An antibody Fv against a bacterial UPF0102 protein

The starting design was an antibody Fv that sat with its light chain against a helix of the target and its heavy chain against neighbouring loops. The target was the bacterial UPF0102 protein US82_C0021G0005. All structures and binding effects here were computed, and none was measured.

Target sequence: MSIFKRKGSLSVGERGEKAAAEYLKGAGYSILETNFCNKTGHRIGEIDILAKHGEEIVFVEVKTRIITQNQILPEENITNSKLYKLSKIAAFYINKNNLQNVAYRFDAITLIADSNENKAKLKHIRNIFI

Starting design: VH: EVQLVQSGPELKKPGASVKVSCKASGYTFTESTLNWVRQAPGQGLEWMGWISAYTGEPTYADDFKGRFVFSLDTSVSTAYLQISSLKAEDTAVYYCERLSEDGNWGQGTLVTVSS VL: DIQVTQSPSSLSASVGDRVTITCITSTDIIIFLNWYQQKPGKVPKLLISGASKLQPGVPSRFSGSGSGTDFTLTISSLQPEDVATYYCLQRFRRSSTFGQGTKVEIK

The predicted pose of the binder on its target:
């Protein structure tokens, strides 16, 4: 997938999220929502992509990195603080949609874009916590 | 109507192996996740782990990493629990449970390990 | 592993009494706690999911409350058919842990 081939003025992050959603669809996921957040009350957080894989609900964090000719970017781990915030907004979604006893997980998708070659590499990391 | 039908009771000696089956019907087996739960006689419930019938990927509780193996045969909508090197303390009822809002449970399989 | 401490381990109460059972977790599990009922000789039955969602067909005298690390199952007016062992289960992310169980009996 290439995040550089989109028309219009979408940000790199928005193109990355769209590319991640297209990857997930091709991998057999159903996309339920993008950029989900709570609309009322104290702000809890945001989920980049909400998907379904079989009966499992999958909360996806998308990270897009642009490389320069002098950089090799290491994969970044999601912090415990970030995982907690993701779990809180996931709980809100689960309560809102009556999914309290349905299997769920958190995944990450990293896109590393090479602007010189107008292409990106995608890494899908399943179940980013234990 | 969802049903999880488990295999019958087993009597085994220490050191043997056993394979418990859990045959599912009434839902799309390959889209679900199944738990395995143990209950020793007169004791509480103990979560052993689960397996995704969609991906085939198991997750084991710490105390069940090693001798306990979850597997599937999707052609017959059946999940399996295999226990190797059986010990007396493995004597228990073993349940399968579908992760769903309905909370579907198999009837349990008694495995008795005695010399 | 997330530890779950359930209390009391047993209780005896009269018909009509209010009964409370508690579960305390070693870490914040938000709302991801279930309650199960197991009658003698029967398979476990899911009563409450997500701390407070009552399952269809479960009598309204059962309720669940709590979040974070402290959770409570309440039977507002104990009935003879409520004699059972009750278990909480944390289901945070991809792990689960049962509480030790609470055996409820009628005096």
């Amino acid at each position: 997938m290439s995040i550089f081939k989109r028309k219009g003025s979408l940000s790199v992050g928005e193109r990355g999220e769209k590319a991640a959603a297209e990857y997930l669809k091709g991998a057999g996921y159903s996309i339920l929502e993008t950029n989900f957040c709570n609309k009322t009350g104290h702000r809890i957080g945001e989920i980049d992509i909400l998907a379904k894989h079989g009966e499992e609900i999958v909360f996806v964090e998308v990270k897009t990195r642009i490389i320069t000719q002098n950089q090799i970017l290491p994969e970044e781990n999601i912090t415990n603080s970030k995982l907690y915030k993701l779990s809180k907004i996931a709980a809100f979604y689960i309560n809102k949609n009556n999914l309290q006893n349905v299997a769920y997980r958190f995944d990450a998708i990293t896109l590393i874009a090479d602007s010189n070659e107008n292409k990106a590499k995608l890494k899908h990391i399943r179940n980013i916590f234990i | 109507e969802v049903q999880l039908v488990q295999s019958g009771p087993e009597l085994k000696k220490p050191g043997a192996s056993v394979k418990v089956s859990c045959k599912a019907s009434g839902y799309t087996f390959t889209e679900s996740t199944l738990n395995w739960v143990r209950q020793a006689p007169g004791q509480g419930l103990e979560w052993m782990g689960w397996i995704s019938a969609y991906t085939g990927e198991p997750t084991y509780a710490d105390d069940f990493k090693g001798r306990f193996v979850f597997s599937l045969d999707t052609s017959v909508s059946t999940a399996y629990l295999q226990i190797s090197s059986l010990k007396a303390e493995d004597t228990a009822v073993y349940y399968c449970e579908r992760l769903s809002e309905d909370g579907n449970w198999g009837q349990g399989t008694l495995v008795t390990v005695s010399s | 592993d997330i530890q779950v401490t359930q209390s009391p381990s047993s209780l005896s109460a009269s018909v009509g009494d209010r009964v409370t059972i508690t579960c305390i977790t070693s870490t914040d599990i938000i709302i991801f706690l279930n309650w199960y009922q197991q009658k003698p000789g029967k398979v476990p039955k899911l009563l409450i999911s997500g701390a407070s969602k009552l399952q269809p067909g479960v009598p309204s005298r059962f309720s669940g409350s709590g979040s974070g690390t402290d959770f409570t199952l309440t039977i507002s007016s104990l009935q003879p058919e409520d004699v059972a062992t009750y278990y909480c289960l944390q289901r945070f992310r991809r792990s689960s842990t049962f509480g030790q169980g609470t055996k409820v009996e009628i005096k």

Numbering runs sequentially along each chain. Residues marked heavy or light belong to the antibody, and all others to the target.

Light CDR-L1 lay along the helix from Tyr84 to Ile94. Light CDR-L3 reached strand residue Tyr104, while heavy CDR-H3 and part of the light framework met the loop around Asn101. On another loop, Glu55 formed a salt bridge with heavy Arg98. Each variant was built on the best design so far, the incumbent, and compared with it.

The first variant carried light F32M in CDR-L1, where phenylalanine rested on Ala91, Ile94 and Tyr104. It was predicted to be very damaging. No reliable binding mode emerged, suggesting that a flexible chain could not replace a flat ring on this hydrophobic patch.

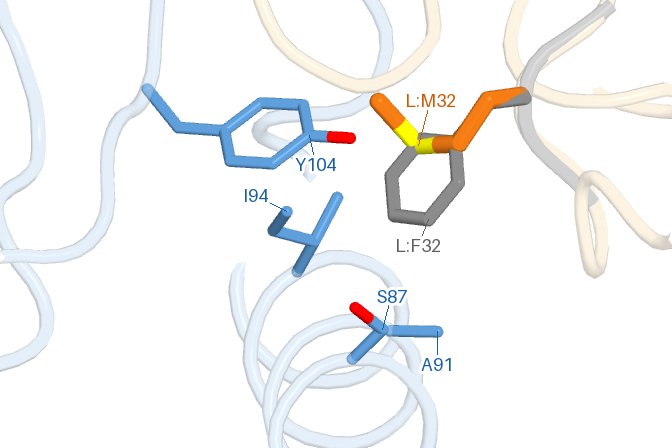
Light F32M overlaid on the earlier pose near Ala91, Ile94 and Tyr104, with the old side chain gray, the new one orange and target residues blue. Each close-up shows one of several predicted models, with close polar atoms joined by dashes; only those that persist from model to model count as bonds in the text.

Light R93L altered a CDR-L3 arginine that lay against Phe129 and made a backbone hydrogen bond to Tyr104. This was expected to reduce affinity, and the complex could not be modelled with confidence. Leucine keeps the same backbone groups, so arginine's reach or polarity probably mattered.

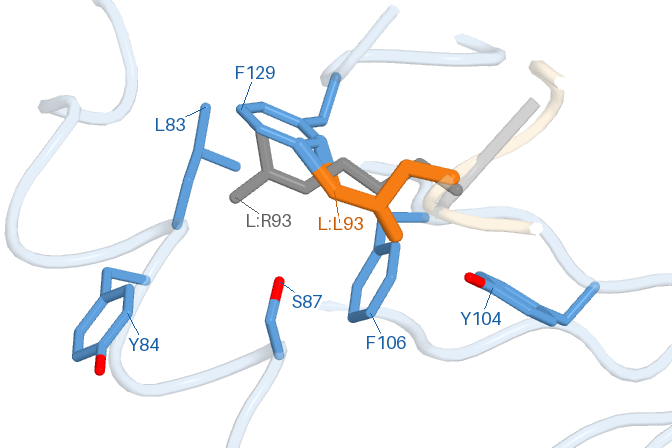
Light R93L with Ser87, Tyr104 and Phe129.

Heavy Y54K and light I31M came together. The CDR-H2 tyrosine touched His53 and Gly54 and hydrogen-bonded to the Gly28 backbone, while the CDR-L1 isoleucine touched Ala91. The pair was expected to enhance affinity and became the incumbent. The lysine stayed against His53 and Gly54 without the hydrogen bond, the methionine extended to Ile94, and light Lys53 gained a hydrogen bond to Gln100. Fuller coverage of the helix may have helped, but neither mutation was tested alone.

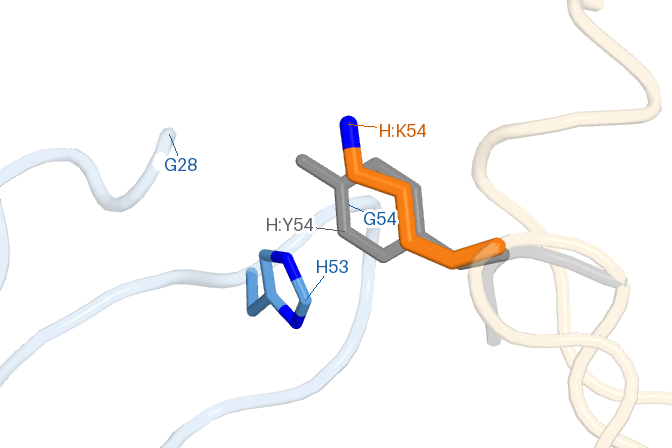
Heavy Y54K with Gly28, His53 and Gly54.

Light F92Y added a hydroxyl to a CDR-L3 ring resting on Ser87. The prediction was that it was harmless, with no real gain, so the incumbent stayed. Tyrosine kept the contact and hydrogen-bonded to Ser87, perhaps merely replacing a bond to water.

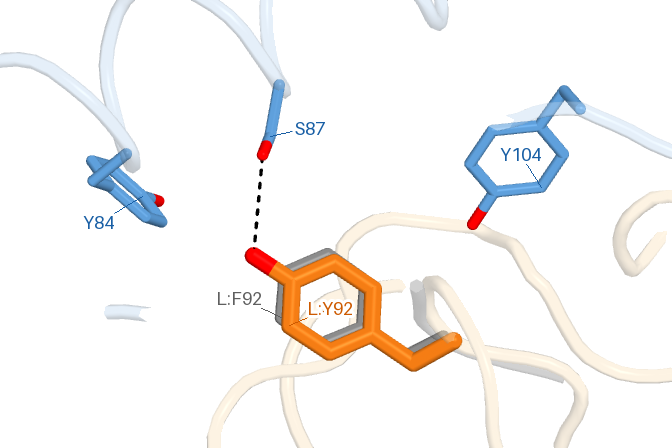
Light F92Y with Tyr84, Ser87 and Tyr104.

Next, light M31W replaced the methionine on Ala91 and Ile94, and light S49L replaced a framework serine against Gln100. Together they were expected to hurt badly. The variant had no dependable placement on the target, and either larger side chain could have crowded the interface.

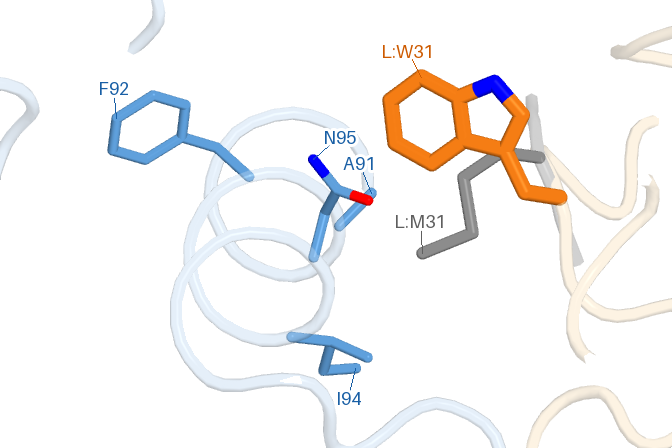
Light M31W with Ala91, Ile94 and Asn95.

Heavy K54H, at the contact with His53 and Gly54, was paired with light S49Q, again beside Gln100. A sharp reduction in affinity was expected. No convincing complex formed in the model. Glutamine may have been too long for the serine's space, although this pair alone could not assign blame.

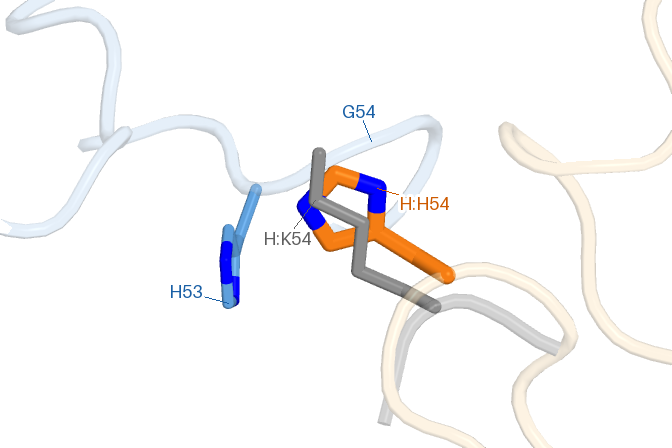
Heavy K54H with His53 and Gly54.

Heavy S100M and light R91H changed both third CDRs. The serine made backbone hydrogen bonds with Asn101, and the arginine made one with Tyr104. This combination was predicted to be highly harmful and left the binding mode uncertain. Either new side chain might have displaced the backbone that made those bonds.

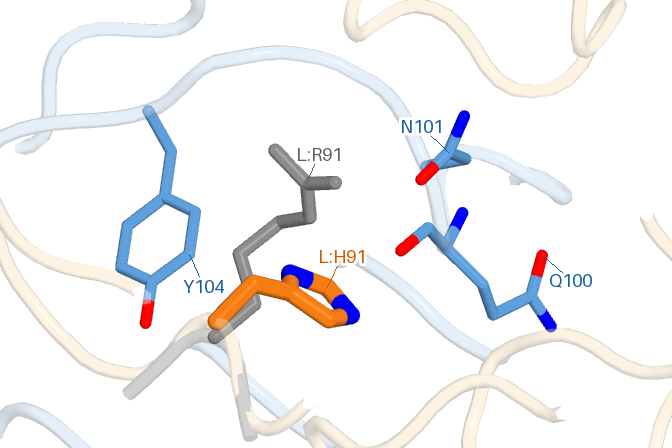
Light R91H overlaid on the earlier pose near Gln100, Asn101 and Tyr104.

Heavy K54H, beside His53 and Gly54, returned with light K53N. That CDR-L2 lysine touched Gln100 and hydrogen-bonded to it and to the Asn98 backbone. The variant was predicted to be tolerated, leaving the incumbent in place. Histidine kept its neighbours and added a hydrogen bond to His53, while asparagine only leaned on Gln100. These effects may have cancelled, but the result cast suspicion on light S49Q in the earlier pairing.

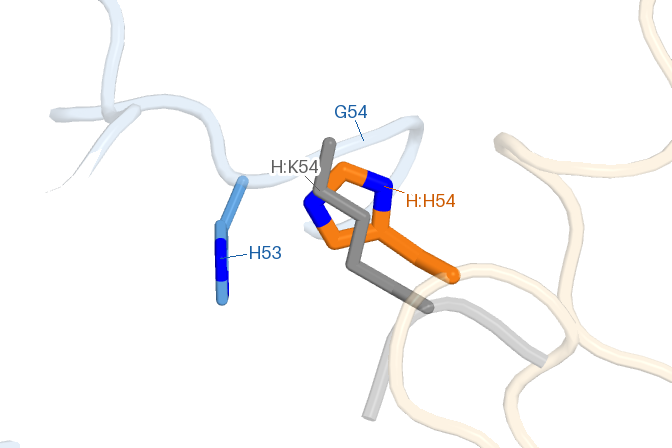
Heavy K54H beside His53 and Gly54.

Light I30L, in CDR-L1 against Ser87 and Lys88, was combined with light F92Y, also against Ser87. These mutations were expected to hurt. Leucine touched Tyr84, Ser87 and Lys88, tyrosine hydrogen-bonded to Ser87 without packing on it, and light Met31 reached Asn95. Since the tyrosine alone had been neutral, leucine was the likelier cause.

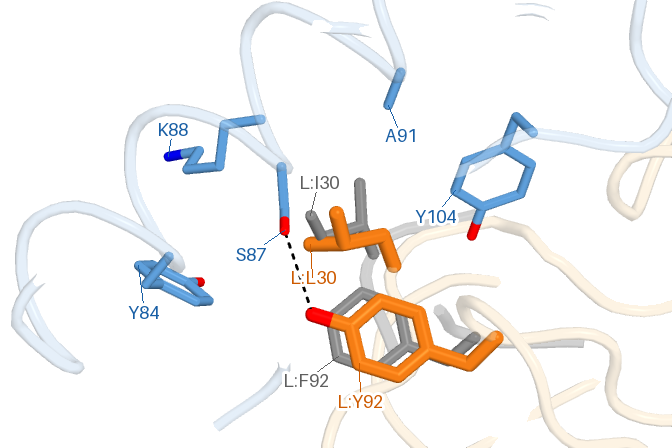
Light I30L and F92Y with Tyr84, Ser87 and Lys88.

Heavy E31D shortened a CDR-H1 residue that touched Gly54 and shared a backbone hydrogen bond with Glu55. Predicted to be helpful, it joined the incumbent. Aspartate kept both interactions and also packed against Glu55. The charge was unchanged, so a neater fit against this loop was a plausible explanation.

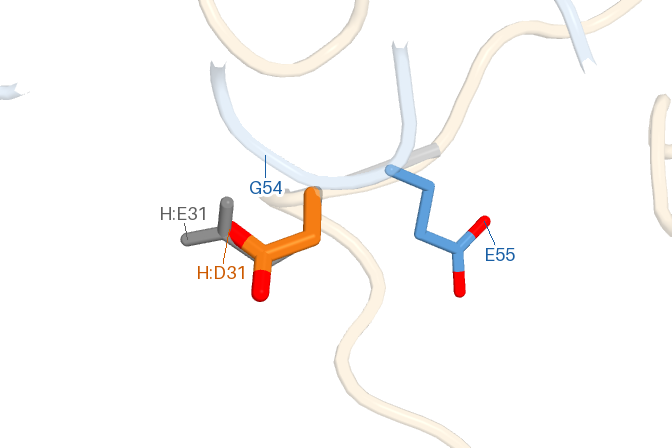
Heavy E31D with Gly54 and Glu55.

Light F32V removed the ring on Ala91, Ile94 and Tyr104, while light G50I added a side chain to a CDR-L2 glycine that only grazed Gln100. The prediction was severely damaging, with no trustworthy structure for the complex. Valine may have left a gap, isoleucine may have clashed, or both.

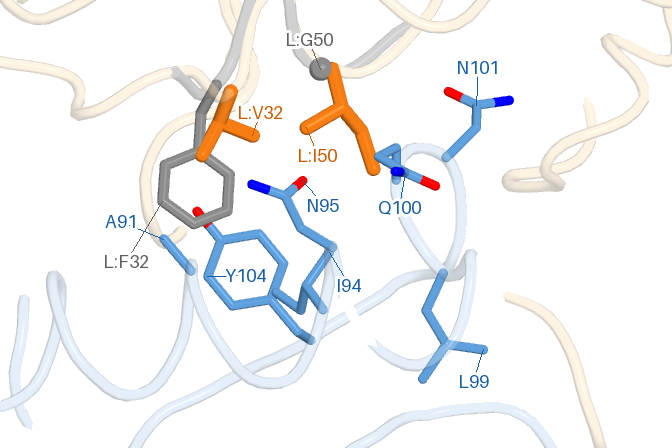
Light F32V and G50I overlaid on the earlier pose near Ala91, Ile94, Gln100 and Tyr104.

Light G50D changed that glycine beside Gln100 on its own. It was expected to reduce affinity greatly, and the antibody found no well-defined position. Despite making so little contact, glycine apparently mattered, perhaps by leaving room for the target loop or allowing a backbone turn.

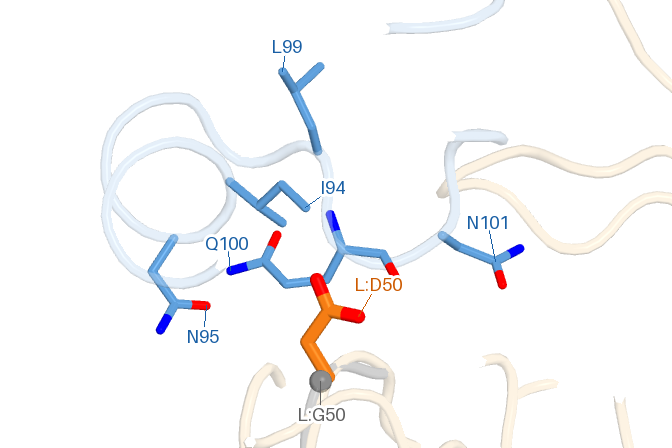
Light G50D overlaid on the earlier pose near Leu99, Gln100 and Asn101.

Light F32W enlarged the ring on Ala91, Ile94 and Tyr104. This mutation was predicted to be advantageous and was carried forward. Tryptophan retained those contacts and spread onto Ser87 and Ala90. The small side chains on this face of the helix probably left a hollow that a broad ring filled better than phenylalanine or methionine.

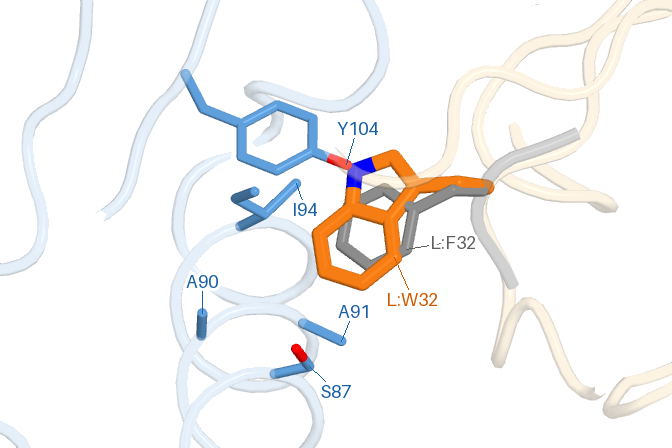
Light F32W with Ser87, Ala90, Ala91, Ile94 and Tyr104.

Light W32F restored the smaller ring at that patch, alongside light R91K. The arginine now lay against Asn101 and hydrogen-bonded to the Val102 backbone, besides its backbone bond to Tyr104. The pair was predicted to be harmful. Phenylalanine gave up Ser87 and Ala90, while lysine kept the Tyr104 bond and exchanged the Val102 bond for one to Asn101. Losing tryptophan could have explained the result by itself, so lysine's effect remained unclear.

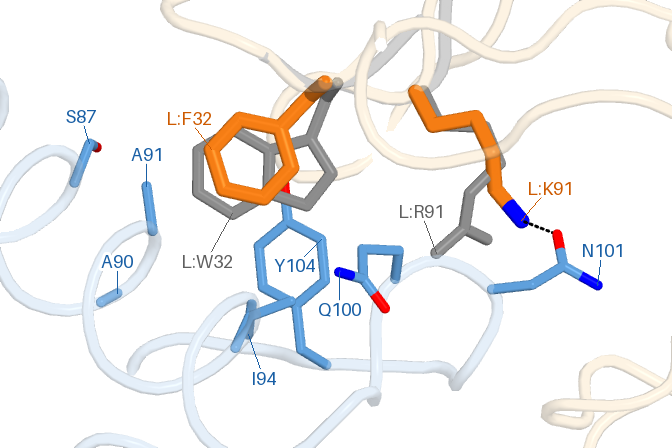
Light W32F and R91K with Ser87, Ala90, Asn101 and Tyr104.

Light I30L was then tried alone, where isoleucine contacted Tyr84, Ser87 and Lys88. Affinity was expected to fall. Leucine touched the same residues and light Met31 gained Asn95, but light Asp28 lost its packing on Tyr84, and light Trp32 lost Ser87 and Ile94. Moving the side chain's branch point seemed to unsettle the rest of CDR-L1.

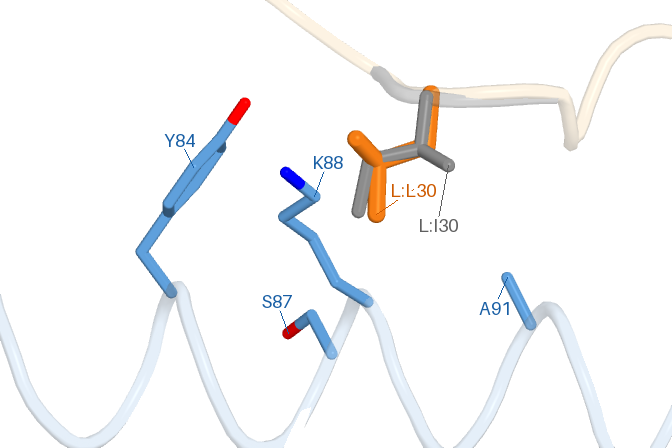
Light I30L with Tyr84, Ser87 and Lys88.

Heavy T33Y replaced a CDR-H1 threonine on Ala103, and light M31Y replaced the methionine on Ala91 and Ile94. They were expected to hurt considerably. The heavy tyrosine kept Ala103 and hydrogen-bonded to Glu56. The light tyrosine traded Ile94 for Asn95 and bonded to the backbones of Ala91 and Phe92. Heavy Ser32 and heavy Leu99 also gained contacts, but light Trp32 lost Ser87 and Ala90, and light Leu46 lost Asn101. The new interactions apparently did not repay the disturbed packing, though neither tyrosine could be singled out.

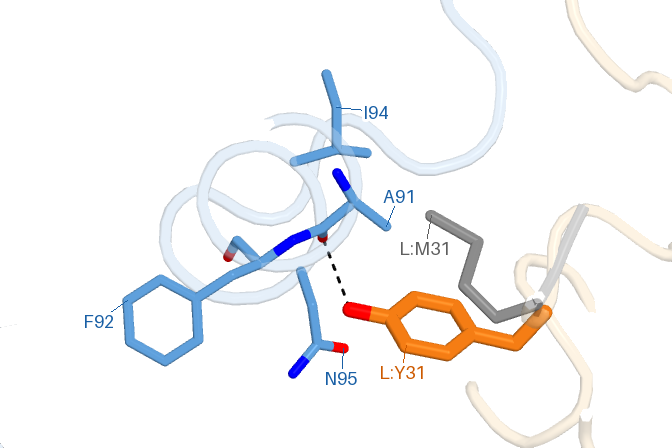
Light M31Y with Ala91, Phe92, Ile94 and Asn95.

Light S49Y put a ring in place of the framework serine against Gln100. It was predicted to be very harmful and yielded no credible binding mode. Every variant that enlarged this serine had fared similarly, which suggested little room beside the target loop.

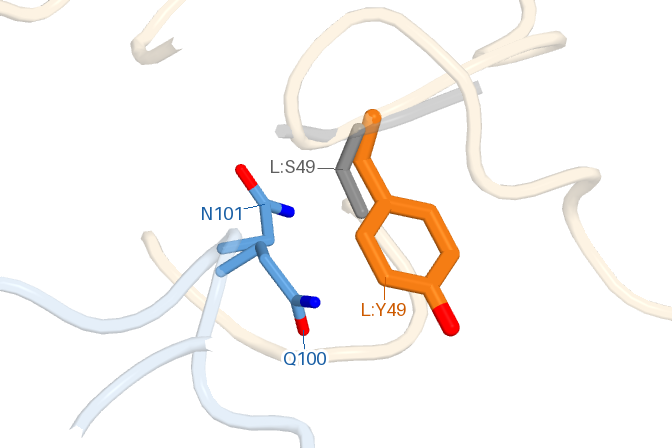
Light S49Y with Gln100 and Asn101.

The best design overall carried heavy E31D and Y54K with light I31M and F32W. It was expected to enhance affinity greatly over the start, and its interface was modelled with confidence.

Final design: VH: EVQLVQSGPELKKPGASVKVSCKASGYTFTDSTLNWVRQAPGQGLEWMGWISAKTGEPTYADDFKGRFVFSLDTSVSTAYLQISSLKAEDTAVYYCERLSEDGNWGQGTLVTVSS VL: DIQVTQSPSSLSASVGDRVTITCITSTDIIMWLNWYQQKPGKVPKLLISGASKLQPGVPSRFSGSGSGTDFTLTISSLQPEDVATYYCLQRFRRSSTFGQGTKVEIK

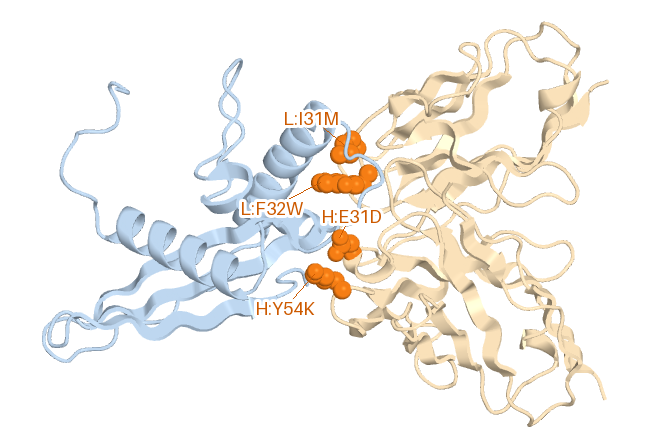
The final complex, with the target pale blue, the antibody pale orange and side chains that differ from the start as orange spheres.

On the target's helix, the predictions favored a broad aromatic at light 32, with tryptophan covering the patch from Ser87 to Ile94 and Tyr104. They preferred isoleucine to leucine at light 30. Methionine suited light 31, although its benefit was never separated from that of lysine at heavy 54, and aromatics there appeared only in poorly performing pairs. Light 92 accepted phenylalanine or tyrosine, while light 93 did better with arginine than leucine.

Around Gln100 and Asn101, the predictions favored keeping light Ser49 and light Gly50 small and, less certainly, leaving heavy Ser100 and light Arg91 to make their backbone bonds. At Gly54 and Glu55, they favored aspartate at heavy 31, with the heavy Arg98 salt bridge retained. The changes to avoid were added bulk beside Gln100, loss of the ring at light 32, and new hydrogen bonds that came at the cost of packing on the helix.